Client: How does a minibinder grip a surface that mixes tryptophans and isoleucines with charged side chains and exposed backbone? That is the problem posed by this site on a DUF3168 domain-containing protein from Atopobiaceae.

The target is: MNYDVLSELTKYISQKLNVPASTRVPAREPKEFITLTRTGGSATIGWDTANLAVQAWSATDAAAYKLALAVRLLLLECWQELDKVIKVEVQSIYDFPDPDSKKYRYQLDVYVTTRL

The starting binder is: GPIEERLKALFKELAEAFEELDRLKARVRRNRKAGNDKDEERSKREHAEQLDTIAALIPQIEAAIAQL

A model of the two together, with the target as the first chain:
Amino acid sequence: MNYDVLSELTKYISQKLNVPASTRVPAREPKEFITLTRTGGSATIGWDTANLAVQAWSATDAAAYKLALAVRLLLLECWQELDKVIKVEVQSIYDFPDPDSKKYRYQLDVYVTTRL
Amino acid sequence: GPIEERLKALFKELAEAFEELDRLKARVRRNRKAGNDKDEERSKREHAEQLDTIAALIPQIEAAIAQL
Repeated sequence: MNYDVLSELTKYISQKLNVPASTRVPAREPKEFITLTRTGGSATIGWDTANLAVQAWSATDAAAYKLALAVRLLLLECWQELDKVIKVEVQSIYDFPDPDSKKYRYQLDVYVTTRL
Repeated sequence: GPIEERLKALFKELAEAFEELDRLKARVRRNRKAGNDKDEERSKREHAEQLDTIAALIPQIEAAIAQL
């Protein structure tokens, strides 16, 4: 059974933060939400590393940043609760505005290593 | 052959290293539950060090495969 890290992290984040999380922007955007997309990755013997773009969206800049920091903390510690996740690295966190949206957005660039 | 024997030994070592990683994760969980901040941080460092051990094994396995 292939481990679907994207699906598992989406569920974990949503449950822990009580904020909608998904792999696509919802058609009806909540006030706050989180998106996760896989941007790449690599695999070797024994483990797989997924590169993820994780975006925190909110109605104000301050709220989006605060949500991004909460997601960052959760991601750095999730290996303790998710059996297949052995390491998470958050490489960066930055303001990532969407010119077509009234919402503010911050992006985290994340590497997630899972055992095979 | 000697290369095949080395690969068998390296794969055994890798499996054992992942078992130790699992034990260290369980130790982190126990220390966190107990509220032992110093022990939790130490066990997190030990977990990270075990990841480095596994990472060092992988190129040795890849090099041995290349010699087949």

Consultant: It has to cover the greasy groups while offering partners to the polar atoms it takes out of water. Every structure and verdict here reflects a prediction model's reading of the interface rather than a laboratory measurement.

The binder uses two helices. On the first, Phe18 lies against target Gly46 and Arg115, while Lys25 reaches the target backbone between Trp79 and Val85. The second runs across target Trp79, Ile86 and Trp47. Each step is compared with the reference, the best design so far.

Client: What does Phe11Tyr do, on the first helix?

Consultant: Predicted affinity stays about level, so the starting design remains the reference. Either ring only grazes target Ile45, and the added hydroxyl finds no partner on the target.

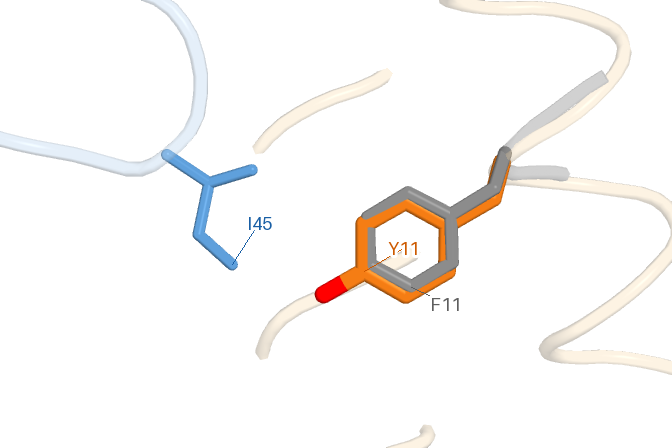
Phe11Tyr beside target Ile45, with the old side chain gray, the new one orange and the target's residues blue. Each close-up shows one of several predicted models, with close polar atoms joined by dashes; a bond that most other predictions lack is treated as absent in the text.

Client: And Val28Gln, farther along that helix?

Consultant: It is an equivalent predicted binder, and valine stays. Glutamine keeps valine's packing against target Trp79 and Gln80 and adds a hydrogen bond to Gln80, while binder Arg32 gains a salt bridge to target Glu81. These polar links may only repay the cost of displacing water.

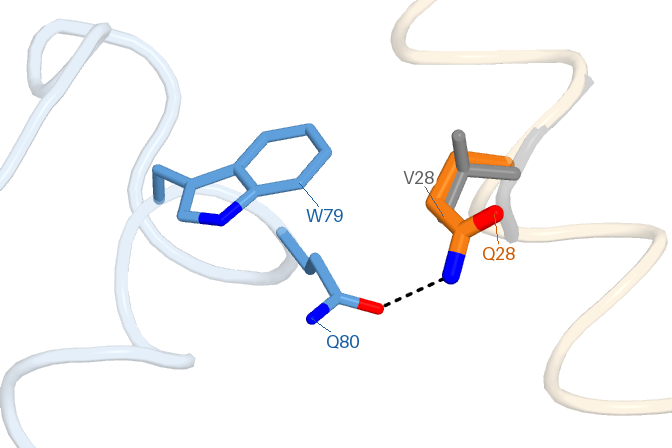
Val28Gln with target Trp79 and Gln80.

Client: What about His47Tyr, on the second helix?

Consultant: Predicted affinity rises, and this becomes the reference. Histidine rests against target Trp79; tyrosine does too, and also hydrogen-bonds to the backbone of target Ile86. Its longer reach probably lets one rigid side chain serve both a greasy surface and a polar backbone group.

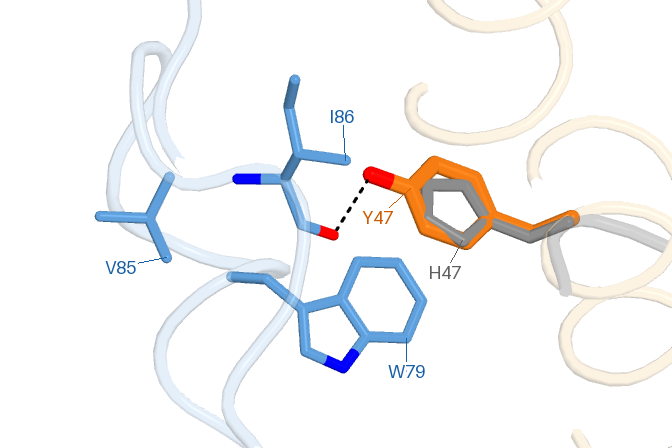
His47Tyr with target Trp79, Val85 and Ile86.

Client: Suppose Phe18Thr, Tyr47Ile and Leu51Val come together.

Consultant: Predicted affinity falls sharply, and the set is dropped. In the reference, Phe18 covers target Gly46, Trp47 and Arg115; threonine reaches only Arg115. Binder Ile47 touches target Trp79 and Gln80 but cannot make tyrosine's backbone bond. Val51 merely brushes target Ile86 and Lys87, where leucine packs properly. Shrinking all three probably leaves the interface underfilled, though the blame cannot be divided.

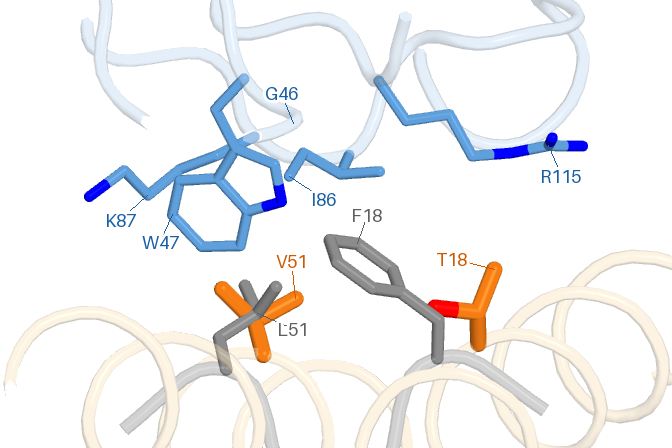
Phe18Thr and Leu51Val with target Gly46, Trp47, Ile86, Lys87 and Arg115.

Client: How about Phe18Leu, Ala55Val and Ile58Leu?

Consultant: That makes a poorer predicted binder, so the reference stands. Leu18 keeps target Arg115 but loses Gly46 and Trp47. On the second helix, Val55 and Leu58 still meet target Trp47, although Leu58 gives up target Thr44. All remain hydrophobic, which suggests that shape matters here as well as greasiness.

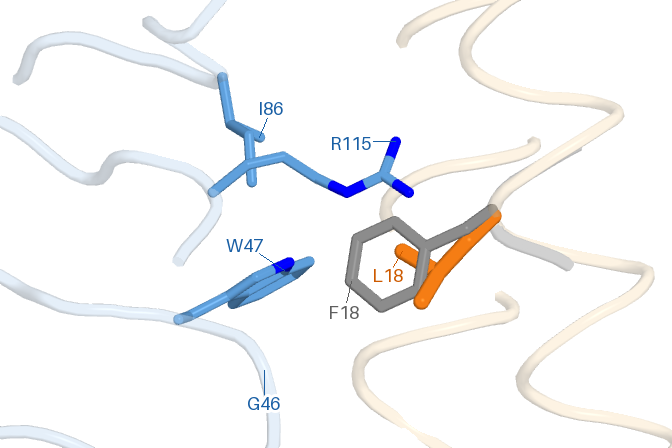
Phe18Leu with target Gly46, Trp47, Ile86 and Arg115.

Client: What does Ala55Leu do alone?

Consultant: Predicted affinity falls, and alanine is retained. Both side chains lie against target Trp47, and binder Ile61 even gains contact with target Ile45, so the contacts do not explain the loss. Perhaps a small residue lets the helix sit more comfortably against the tryptophan.

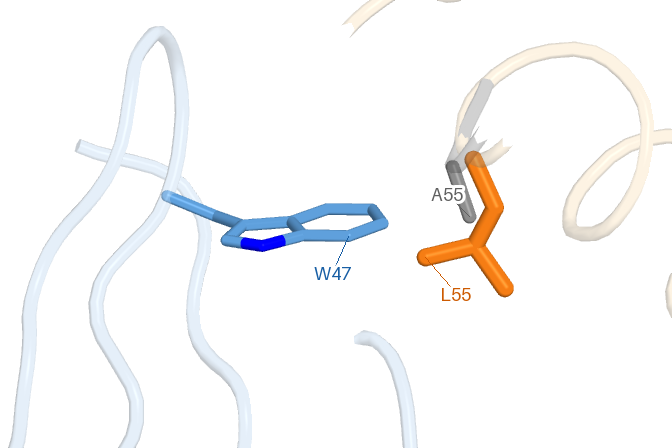
Ala55Leu beside target Trp47.

Client: Take Glu40Tyr, Ala48Leu and Leu57Ile, all on the second helix.

Consultant: Together they give a better predicted binder, and all three enter the reference. Glutamate hardly reaches target Gln80, whereas tyrosine lies against it and forms a hydrogen bond. Binder positions 48 and 57 have no stable target contact before or after. Elsewhere, binder Ile61 picks up target Ile45, and binder Arg32 stops packing against Gln80. Tyr40 is the visible candidate, but the other changes could contribute through the binder's own fold.

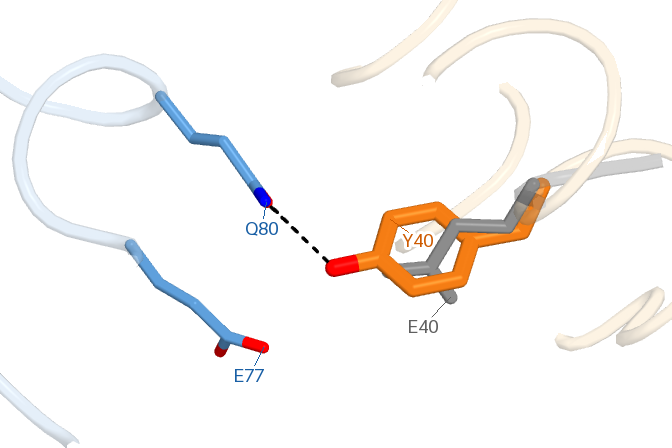
Glu40Tyr with target Glu77 and Gln80.

Client: And Leu68Met, at the binder's tail?

Consultant: There is no appreciable shift in predicted affinity, and leucine stays. Neither residue makes lasting contact with the target.

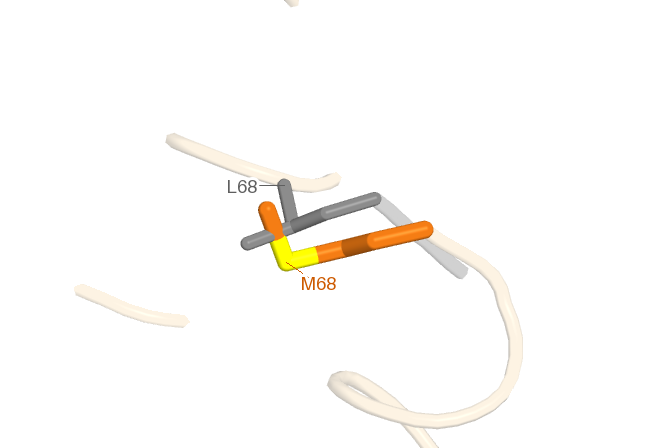
Leu68Met, with no target residue near enough to draw.

Client: What happens with Leu14Met, on the first helix?

Consultant: Predicted affinity holds steady, so the change is not kept. Methionine settles against target Ile45, which leucine only skims. The cost of ordering a flexible side chain may offset that closer fit.

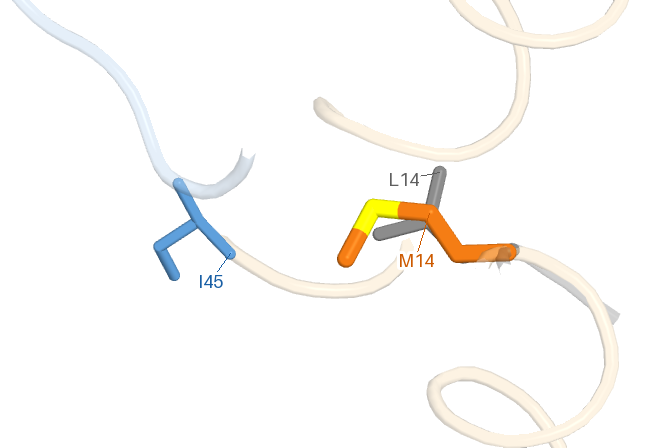
Leu14Met beside target Ile45.

Client: How does Lys25Ile fare?

Consultant: It is a poorer predicted binder, and lysine remains. Lysine hydrogen-bonds to the backbone of target Trp79, Leu82, Asp83 and Val85, where a helix runs into a loop. Isoleucine preserves the packing against Trp79 but none of those bonds, and binder Phe18 also loses target Gly46 and Trp47. A positive amino group likely suits the carbonyl oxygens exposed at this helix end.

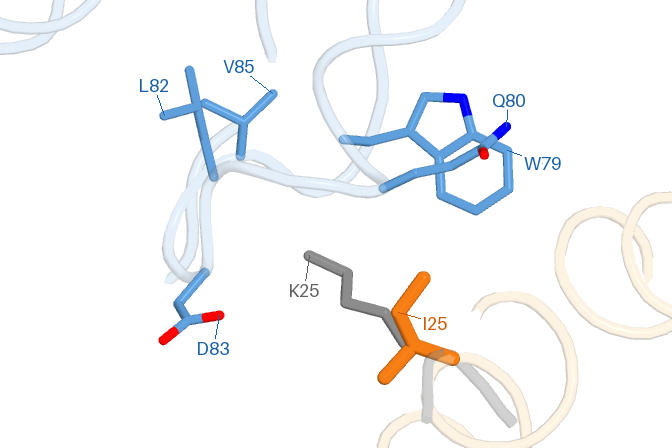
Lys25Ile with target Trp79, Gln80, Leu82, Asp83 and Val85.

Client: What of Phe18Trp, Asp22Asn and Arg29Glu, along the first helix?

Consultant: Predicted affinity falls, and none is carried forward. Trp18 trades target Gly46 for Ile86. Asn22 loses aspartate's salt bridge to target Arg115, and Glu29 loses arginine's links to target Asp83 and the Gln80 backbone. Binder Lys25 also lets go of the backbone at target Leu82, Asp83 and Val85. With so much polar bonding disturbed, the larger ring cannot be judged separately.

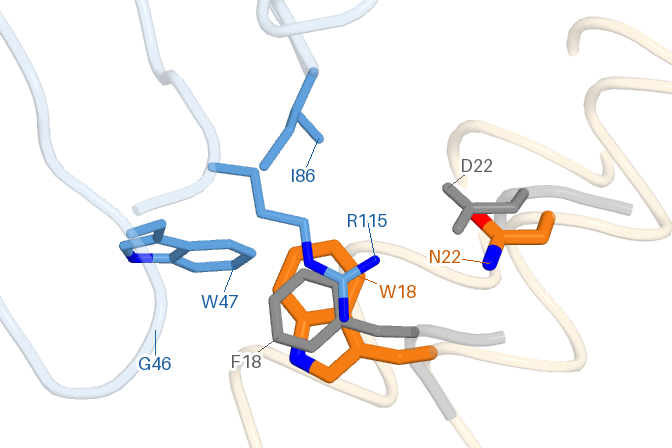
Phe18Trp and Asp22Asn with target Gly46, Trp47, Ile86 and Arg115.

Client: And Arg29Lys by itself?

Consultant: Predicted affinity is essentially unchanged, and the reference keeps arginine. Lysine makes only glancing contact with target Gln80 and Asp83, without arginine's backbone bond or salt bridge. Those links therefore seem dispensable, at least while the position stays positive.

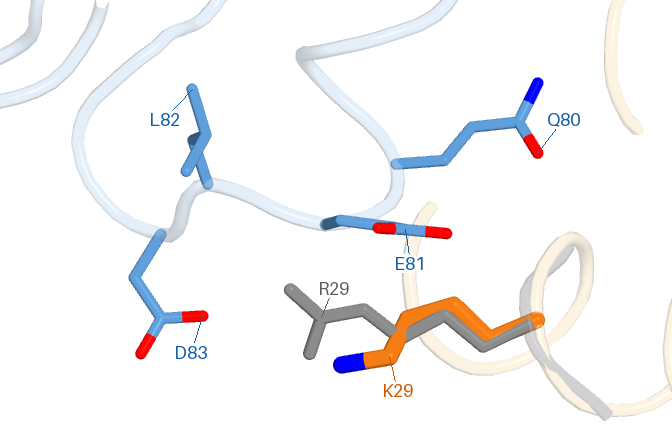
Arg29Lys with target Gln80, Glu81, Leu82 and Asp83.

Client: What comes of Lys44His, Leu51Tyr and Ile58Tyr, on the second helix?

Consultant: The result is a poorer predicted binder, which is set aside. His44 touches target Trp79, as lysine does. Tyr51 keeps target Ile86 and Lys87 and adds Trp47 and Thr113, hydrogen-bonding to the latter. Tyr58 adds packing and a backbone bond at target Ile45. Against that, binder Ile61 loses Ile45, and binder Glu62 loses its bond to target Thr44. The contacts give no clear cause, and any of the changes could be responsible.

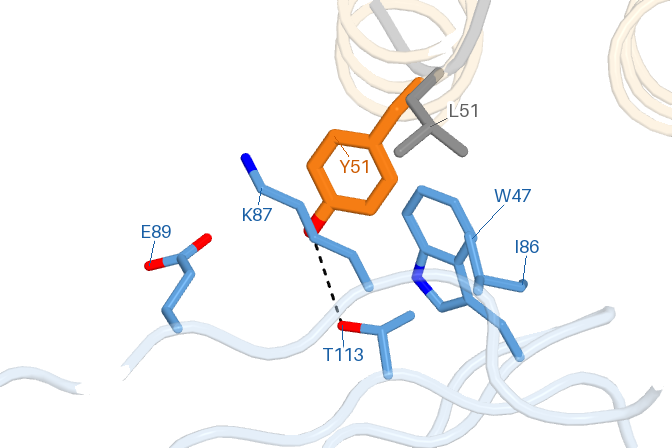
Leu51Tyr with target Trp47, Ile86, Lys87, Glu89 and Thr113.

Client: Consider Phe18Ile, Tyr40Phe and Ile54Gln.

Consultant: Predicted affinity falls a long way, leaving the reference in place. Ile18 loses target Gly46 and Trp47 and scarcely reaches Arg115. Phe40, lacking the hydroxyl, leaves target Gln80 for Glu77. Gln54 still meets target Trp47, but brings a polar amide where isoleucine offers hydrocarbon. Binder Lys25 also loses its bond to target Trp79, and binder Val28 its packing there. Several parts of the interface seem to suffer at once.

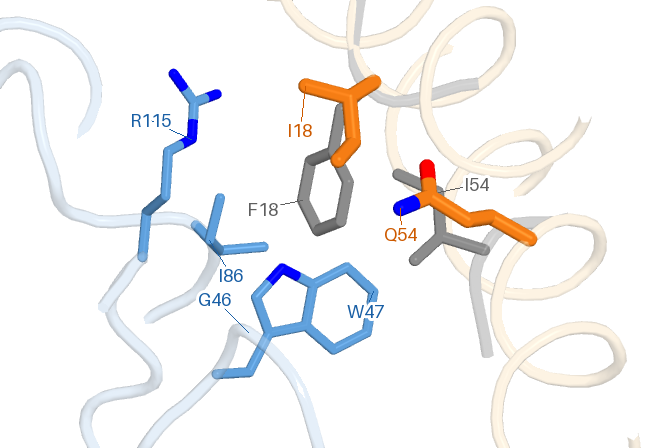
Phe18Ile and Ile54Gln with target Gly46, Trp47, Ile86 and Arg115.

Client: What about Arg29Ser, Ile54Tyr and Ile61Val?

Consultant: This is a much poorer predicted binder, and it is discarded. Ser29 gives up arginine's polar links, while Val61 keeps target Ile45. Tyr54 stays against target Trp47 and gains hydrogen bonds to Arg115 and the Gly46 backbone, but binder Phe18 loses Gly46 and Trp47. The tyrosine may compete for phenylalanine's space, although this step does not isolate it.

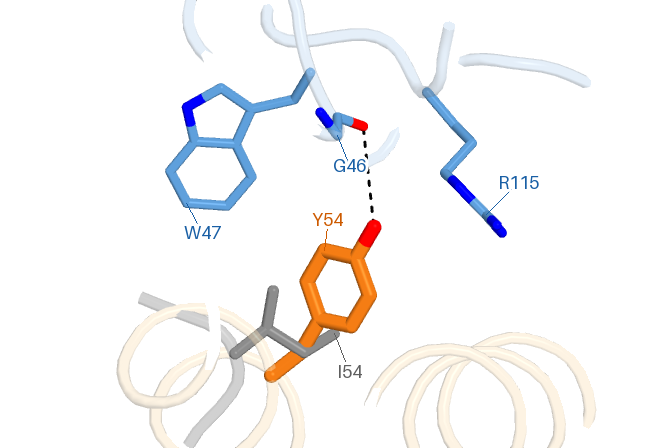
Ile54Tyr with target Gly46, Trp47 and Arg115.

Client: What does Tyr47Gly do?

Consultant: Predicted affinity falls steeply, so tyrosine stays. Glycine has almost no contact with target Trp79 and no bond to the Ile86 backbone. Binder Leu21 and Leu48 now meet Trp79, Phe18 shifts from target Gly46 and Trp47 to Ile86, and Lys25 loses its bond to target Val85. The interface appears to rearrange around the gap, and glycine may also weaken the helix.

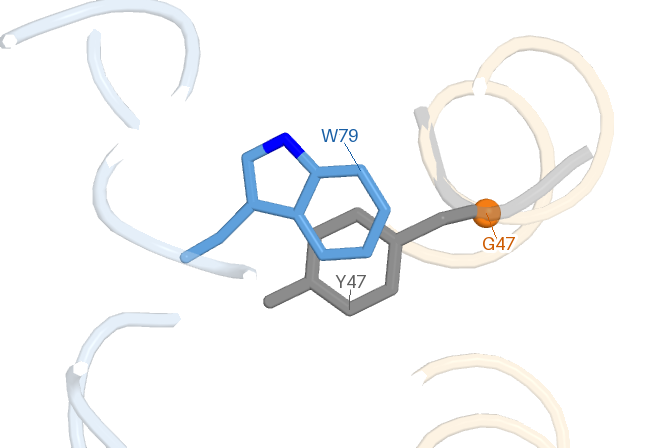
Tyr47Gly beside target Trp79, with the old binder laid onto the new pose.

Client: And Leu51Tyr on its own?

Consultant: Predicted affinity rises, making this the reference. Tyrosine retains leucine's contacts with target Ile86 and Lys87 and extends to Trp47 and Thr113, here without a hydrogen bond. Binder Leu48 gains target Lys87, while binder Ile58 and Glu62 lose target Thr44. Broader coverage of the strands probably explains the gain. It also suggests that the earlier loss involving Tyr51 stems from Lys44His, Ile58Tyr or the way the changes combine.

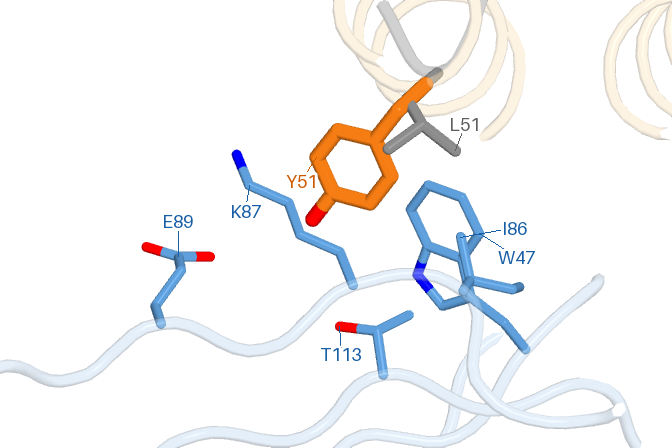
Leu51Tyr with target Trp47, Ile86, Lys87, Glu89 and Thr113.

Client: Which design is best overall?

Consultant: The one carrying Glu40Tyr, His47Tyr, Ala48Leu, Leu51Tyr and Leu57Ile. It is a far better predicted binder than the start, with a confidently modelled interface.

Its sequence is: GPIEERLKALFKELAEAFEELDRLKARVRRNRKAGNDKDYERSKREYLEQYDTIAAIIPQIEAAIAQL

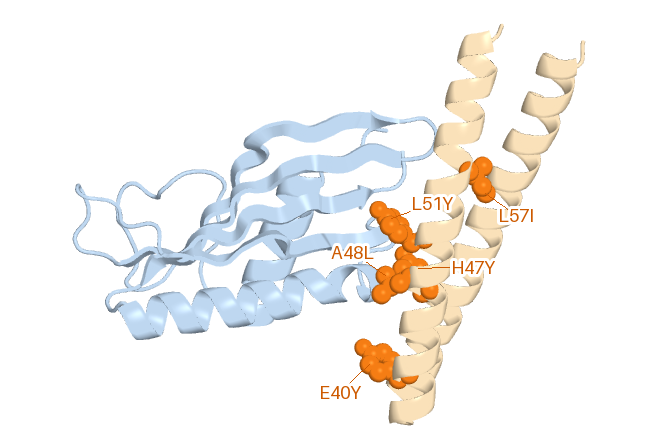
The final complex, with the target pale blue, the binder pale orange and side chains that differ from the start as orange spheres.

Client: So what does this target want from a binder?

Consultant: The predictions favor aromatic rings in particular places, alongside bonds to the target's backbone. Single changes give the clearest support to binder Tyr47, joining target Trp79 to the Ile86 backbone; Tyr51, spanning target Trp47, Ile86, Lys87 and Thr113; and Lys25, bonding to the backbone at the target's helix end. They also favor a small residue at binder position 55.

Grouped changes point, less certainly, to binder Phe18 over target Gly46, Trp47 and Arg115, Tyr40 at target Gln80, Asp22 opposite target Arg115, and isoleucines at 54 and 58 against target Trp47. Binder positions 11, 14, 28, 29 and 68 tolerate the single changes tried.

The predictions argue against shrinking the central rings, replacing Lys25 with a hydrocarbon side chain, or adding bulk at binder positions 54, 55 and 58. An extra hydrogen bond is no guarantee of higher predicted affinity, especially when existing packing is lost along the way.